Substitutions in a minibinder against an E. coli ABC transporter substrate-binding protein

The target was an ABC transporter substrate-binding protein from Escherichia coli, possibly a single domain of it: LYHSMGNPLTTTGRPSLNQDWIDLAGGKNIAENWFGEHQQNRSGEVALEKIGTANPAVIIAMNKRDADAILSSPQWASVDAVIHHRVYVNPKGMFWWCRETSEEALQFLWLAKTLYPARFADVDIRKETREFYRQFFGLTLSDAQMSDVLNPPR

The starting design was an 89-residue minibinder: RRNIARRFGFNTSAPNGPENALPALRLMRDLIAAMRRGGEAGLREFFSREEIDAAKRELRRRDPDFDPDRDEAGAIRLARELVARAARQ

Modelled complex:
Amino acid sequence: LYHSMGNPLTTTGRPSLNQDWIDLAGGKNIAENWFGEHQQNRSGEVALEKIGTANPAVIIAMNKRDADAILSSPQWASVDAVIHHRVYVNPKGMFWWCRETSEEALQFLWLAKTLYPARFADVDIRKETREFYRQFFGLTLSDAQMSDVLNPPR
Amino acid sequence: RRNIARRFGFNTSAPNGPENALPALRLMRDLIAAMRRGGEAGLREFFSREEIDAAKRELRRRDPDFDPDRDEAGAIRLARELVARAARQ
């Protein structure tokens, strides 16, 4: 998979926050070895050609704007994730699930189910999410709120 | 010293396998709840002091400014590192 941060061409490798939740979900980060110890947070902007050569099967974007830009771009059109419409927006509730808040616990399961839907067919991510928000925030999410959390419109 | 990483439901034969995602969620949730009740001391319900200190040393190695007592991000980072270490054991 490829996870973009803040814009479509910025990503991270190992070690990083993102690499850790990718690992816990059983994902393969195409950028894992792209950054050396001299690059802050093992991150940076990369050329689209590098992403295209790695040809990710799944793309996770930080927001709807970036996901839509990737899906509509001629320059991304030959990437496997784009061809098969496996470009997803990272869940966001109180904050992005891929960041260091309590909601990050849900990131692991959401990503695993997104990457391997058949293997997680018996897992009800909406139920897990609902229980989490009730327990830690005292909130009962409506169906519309749940959909916006799991598929952010922005 | 009775580390119970296997009792958390991790598949130690495939430490980065996708089947660990649900146990990781469950352990992370339990660690967060424990920290909300008793701070870092709450983690002792699940990990030895030695295991907690080892996780903290690794996080400081990656980020010298790491401080789990300063804000929620640091505490969550510690919890996630403990989950990752358990999944690898």

All structures and effects on binding described here were computed, and none was measured.

The first design carried p.Ile76Lys, and its predicted effect on affinity was strongly detrimental. The binder's Ile76, in helix 5, had packed against target residues Glu100, Thr101 and Ser102. Lysine kept Ser102 and formed a hydrogen bond with it, but lost the other contacts. Acidic neighbors might seem to invite a positive charge, yet no salt bridge formed. A long, charged chain was probably a poor replacement for compact nonpolar packing, and the starting design remained the parent.

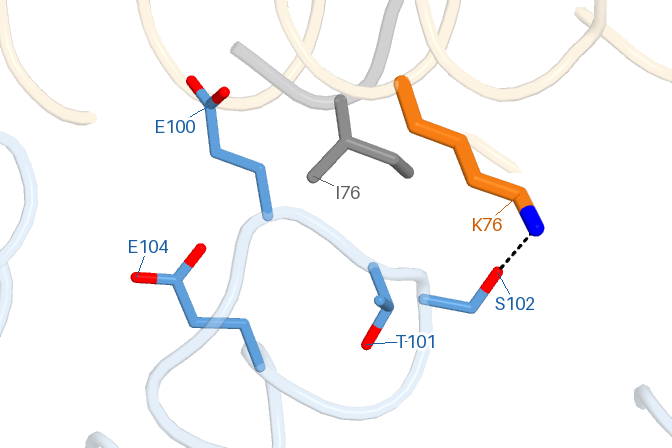
The p.Ile76Lys substitution beside target Glu100, Thr101, Ser102 and Glu104, with the old side chain in gray, the new one in orange and target residues in blue. Each close-up shows one of several predicted models, with close polar atoms joined by dashes; the text counts only contacts that most of the models share.

With p.Leu25Phe, affinity for the target was predicted to increase. In helix 2 of the binder, Leu25 had rested on the target's Ala105, Leu106, Leu109 and Glu128. Phenylalanine gave up Glu128 and kept the nonpolar partners, which suggested that a broad aromatic ring suited this hydrophobic helical surface. Nearby, the binder's Ala21 moved from target Leu109 toward Ala25 and Phe120, and its Arg36 gained a hydrogen bond to target Ser102. This design became the parent.

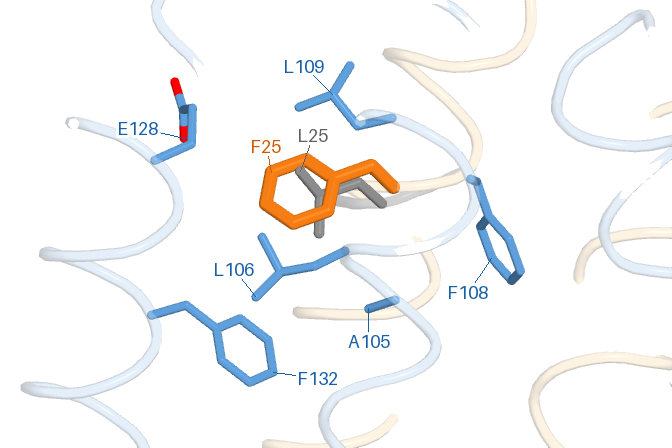
The p.Leu25Phe substitution with target Ala105, Leu106, Phe108, Leu109, Glu128 and Phe132.

When placed in the new parent, p.Met28Val shifted modeled binding unfavorably. Both side chains touched the target's Ala105 and Phe108 from helix 2, so the direct partners did not explain the drop. Elsewhere, the binder's Glu72 lost its hydrogen bond to target Ser102, and its Arg80 stopped packing against target Glu100 and Phe108. Short, branched valine may have filled the space less well than flexible methionine, and it is also less comfortable in a helix. Met28 stayed.

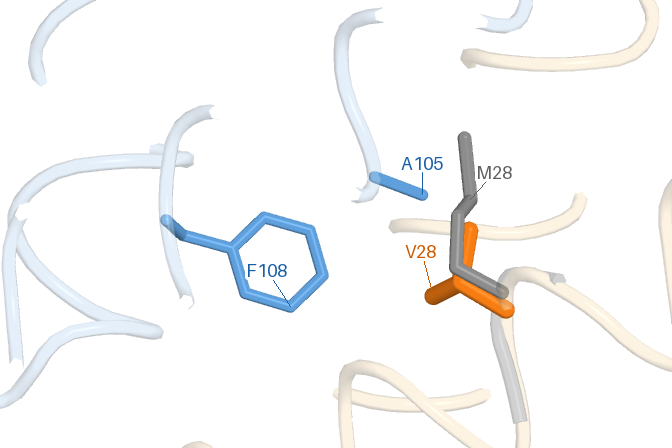
The p.Met28Val substitution with target Ala105 and Phe108.

The next design modeled p.Ala21Tyr, which appeared to impair binding severely. The binder's small Ala21 had sat against target Ala25 and Phe120. Tyrosine reached further, adding target Gly26, Ala112 and Tyr116 and hydrogen bonding to the backbone of Ala25 and Gly26. Along the same binder helix, however, Leu22 came off target Leu109 and Arg29 came off target Phe132. The ring may have been too bulky to let helix 2 settle, despite its extra contacts, and it was not kept.

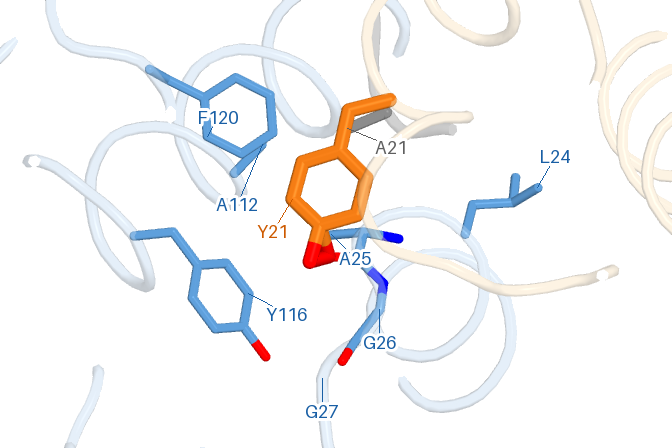
The p.Ala21Tyr substitution with target Ala25, Gly26, Ala112, Tyr116 and Phe120 among the surrounding residues.

The substitution p.Asn20Leu was expected to leave binding essentially as it was. The binder's Asn20, also in helix 2, only grazed the target's Leu24, and leucine did the same. A nonpolar side chain presumably had little to offer without coming close enough to bury surface. The parent was unchanged.

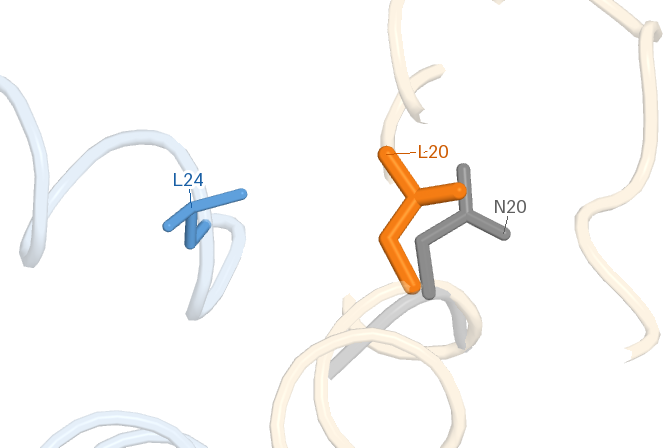
The p.Asn20Leu substitution near target Leu24.

In the model, p.Ala33Glu seemed inconsequential for binding. Alanine and glutamate both leaned on the target's Phe136 from helix 2, and the new charge found no partner. The binder's Arg36 and Glu72 lost their hydrogen bonds to target Ser102 at no evident cost. Position 33 probably lay near enough to solvent to accommodate an acid, but the substitution was not carried forward.

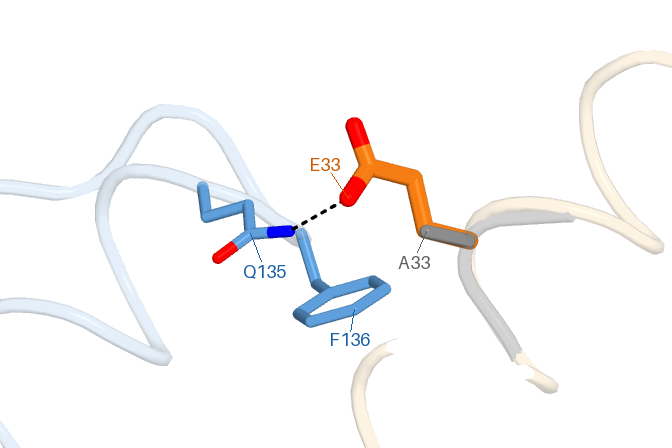
The p.Ala33Glu substitution with target Gln135 and Phe136.

For p.Ala84Val, no appreciable effect on affinity was expected. In helix 5, the binder's Ala84 had hardly reached target Leu24, whereas valine packed against both Leu24 and Asp20. Meanwhile the binder's Arg62 lost its salt bridge to target Asp20, and its Arg80 lost contact with target Phe108. The gains and losses may have canceled, and the parent kept alanine.

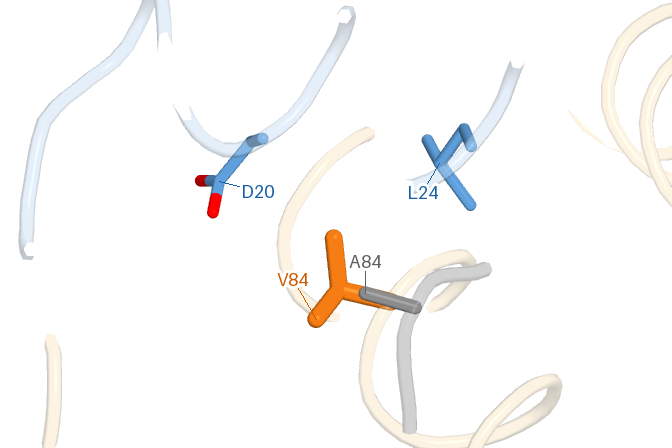
The p.Ala84Val substitution with target Asp20 and Leu24.

In the case of p.Ile76Val, predicted affinity stayed about the same. The parent's Ile76 packed against target Glu100 and Thr101, and valine held both while also touching Glu104. Unlike lysine, it preserved a branched, nonpolar shape, which was plausibly what this site needed. With no clear gain, isoleucine was retained.

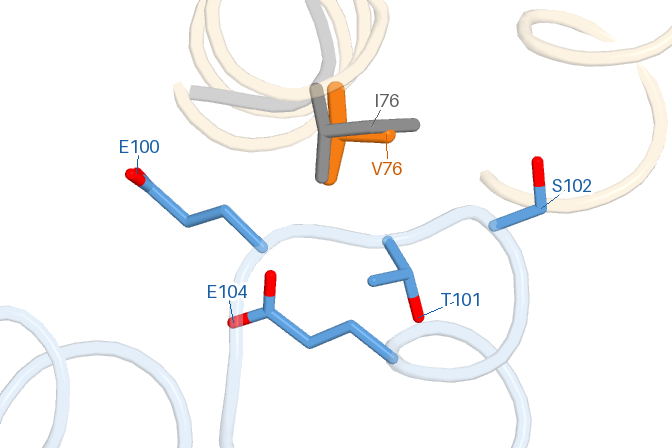
The p.Ile76Val substitution with target Glu100, Thr101, Ser102 and Glu104.

Introduced into the parent, p.Gly74Ala shifted predicted binding favorably. Neither residue at this helix 5 position made lasting contact with the target. An unfavorable approach between the binder's Glu81 and the target's Asp20 disappeared, but that had also happened with p.Ile76Val, to no benefit. The contacts therefore left the gain unexplained. Alanine favors helices far more than glycine does, so it may have steadied the helix bearing the binder's Ile76, Arg77 and Arg80. This design became the parent, now carrying both Phe25 and Ala74.

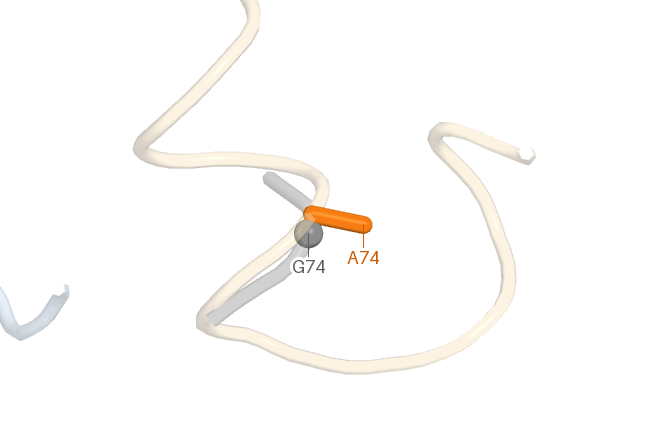
The p.Gly74Ala substitution, with no target residue close enough to be drawn.

Modeled next was p.Ala73His, and it appeared to impair binding. The binder's Ala73 had only brushed target Glu100, while histidine formed a hydrogen bond to that residue's backbone. Other contacts rearranged, with the binder's Ala21, Arg29 and Arg36 losing their links to target Ala25, Phe132 and Ser102, respectively. Making room for the ring beside the target loop may have cost more than the bond returned. Ala73 stayed.

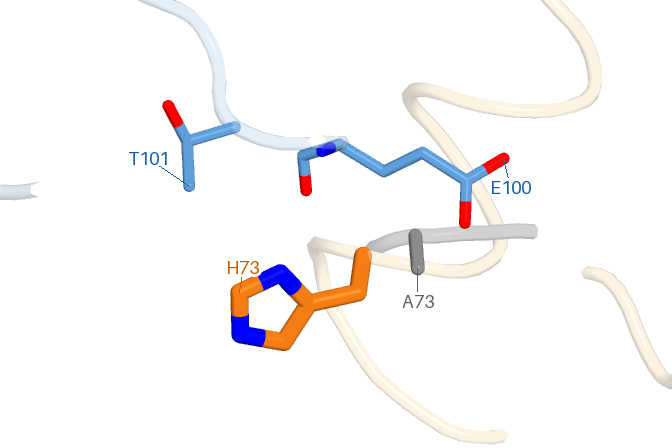
The p.Ala73His substitution with target Glu100 and Thr101.

The substitution p.Val83Gly was expected to weaken binding. The binder's Val83 had packed against the target's Leu24, and glycine, lacking a side chain, made no stable contact. The binder's Arg80 also lost its packing on target Phe108. Removing a hydrophobic contact and loosening helix 5 could both have contributed, and this design could not separate the two. Valine was retained.

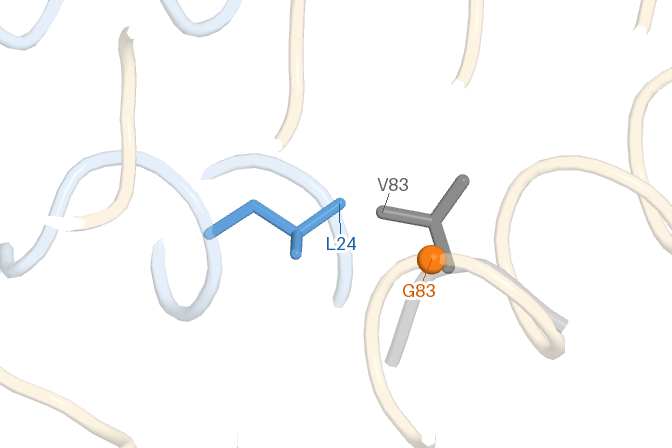
The p.Val83Gly substitution with target Leu24.

Placed in the parent, p.Arg29Ala seemed to matter little for predicted binding. The binder's Arg29 had lain across target Phe132 and Phe136, and alanine kept only Phe136. The salt bridge that Arg29 made with target Glu128 in the starting design was already absent from this parent. The long side chain thus appeared largely dispensable, although removing it brought no advantage and the parent stood.

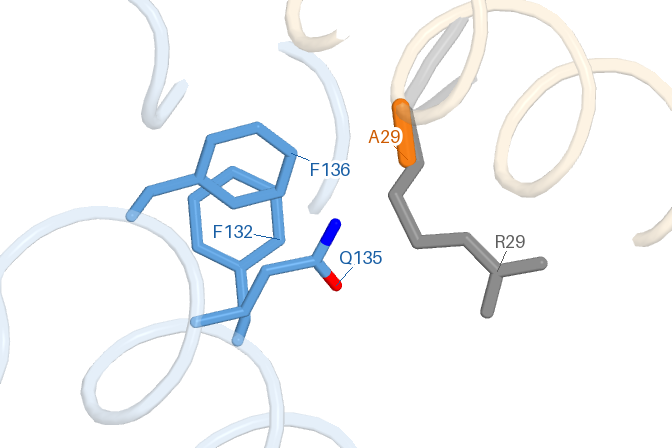
The p.Arg29Ala substitution with target Phe132, Gln135 and Phe136.

The computed effect of p.Asp69Tyr on affinity was detrimental. Position 69 lay in a binder loop, where neither residue had a persistent target contact, and the rest of the interface showed no change to explain the result. Aspartate often stabilizes turns and the starts of helices, so the cost may have arisen within the binder itself. The substitution was dropped.

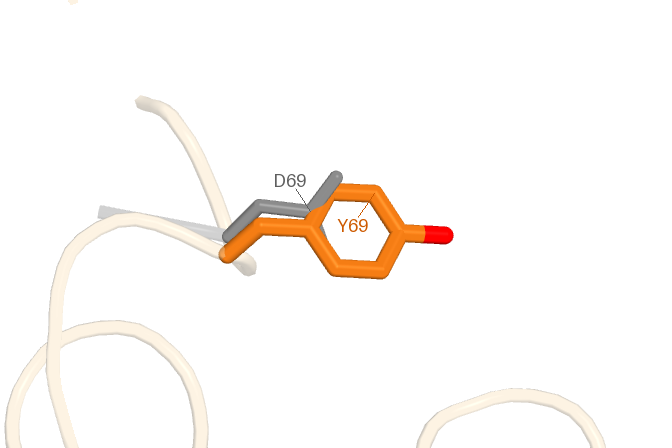
The p.Asp69Tyr substitution, with no target residue near enough to be shown.

With p.Pro18Asp, affinity was predicted to decrease sharply. Early in helix 2, the binder's Pro18 had nestled against target Tyr116, Arg119 and Phe120. Aspartate formed a salt bridge with Arg119 but lost Phe120. Further away, the binder's Arg62 lost its salt bridge to target Asp20, and its Arg80 no longer packed on target Leu24 or Glu100. A rigid, nonpolar ring probably suited this aromatic patch better than a carboxylate, which is costly to strip of water. Pro18 stayed.

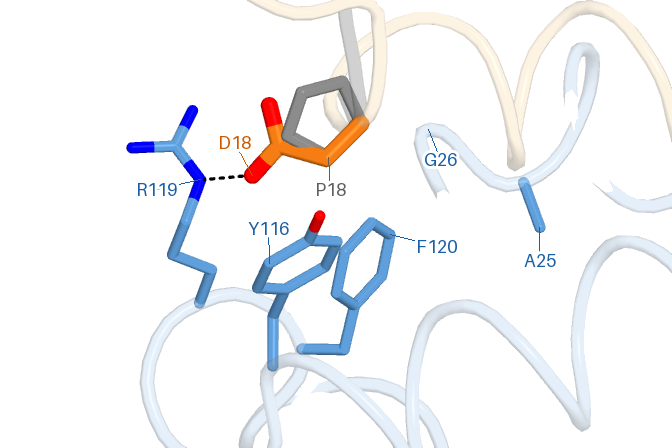
The p.Pro18Asp substitution with target Tyr116, Arg119 and Phe120, alongside Ala25 and Gly26.

When placed in the parent, p.Ile76Arg shifted modeled binding unfavorably. Arginine gave up isoleucine's packing on target Glu100, but touched Thr101 and Ser102, hydrogen bonded to the Thr101 backbone and formed a salt bridge with Glu104. The binder's Arg62 again lost its salt bridge to target Asp20. Taken with lysine and valine, this suggested that compact nonpolar packing at position 76 was worth more than the polar bonds of a long, basic side chain. The parent kept Ile76.

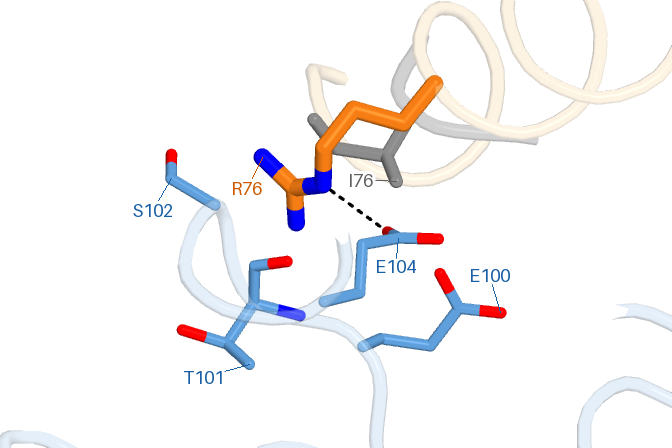
The p.Ile76Arg substitution with target Glu100, Thr101, Ser102 and Glu104.

The best design overall combined p.Leu25Phe and p.Gly74Ala. It was predicted to bind far better than the starting design, and its interface was modeled with confidence.

Its sequence was: RRNIARRFGFNTSAPNGPENALPAFRLMRDLIAAMRRGGEAGLREFFSREEIDAAKRELRRRDPDFDPDRDEAAAIRLARELVARAARQ

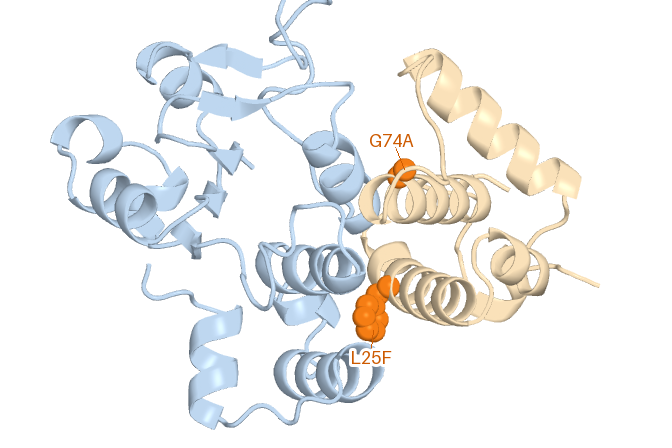
The final complex, with the target in pale blue, the binder in pale orange and the side chains that differ from the start as orange spheres.

For this target, the predictions favored a closely fitted, largely nonpolar face on binder helix 2. That meant proline at 18 against the target's Tyr116 and Phe120, a small residue at 21, phenylalanine at 25 over the target's Ala105, Leu106 and Leu109, and methionine at 28 against its Phe108. On binder helix 5, they favored isoleucine or valine at 76, valine at 83 against target Leu24, and alanine at 73 and 74. The binder's Arg62, Arg77 and Arg80 paired with the acidic patch of target Asp20, Glu100 and Glu104, and its Ile32 and Arg36 covered target Phe136, although none of these was substituted to test its worth. Binder positions 20, 29, 33 and 84 tolerated the changes tried.

The predictions argued against positive charge at binder position 76, an acid at 18, bulky rings at 21 and 73, shorter side chains at 28 and 83, and tyrosine in the loop at 69. New hydrogen bonds and salt bridges repeatedly accompanied weaker predicted binding, so the advice they support is to preserve snug packing before adding polar contacts.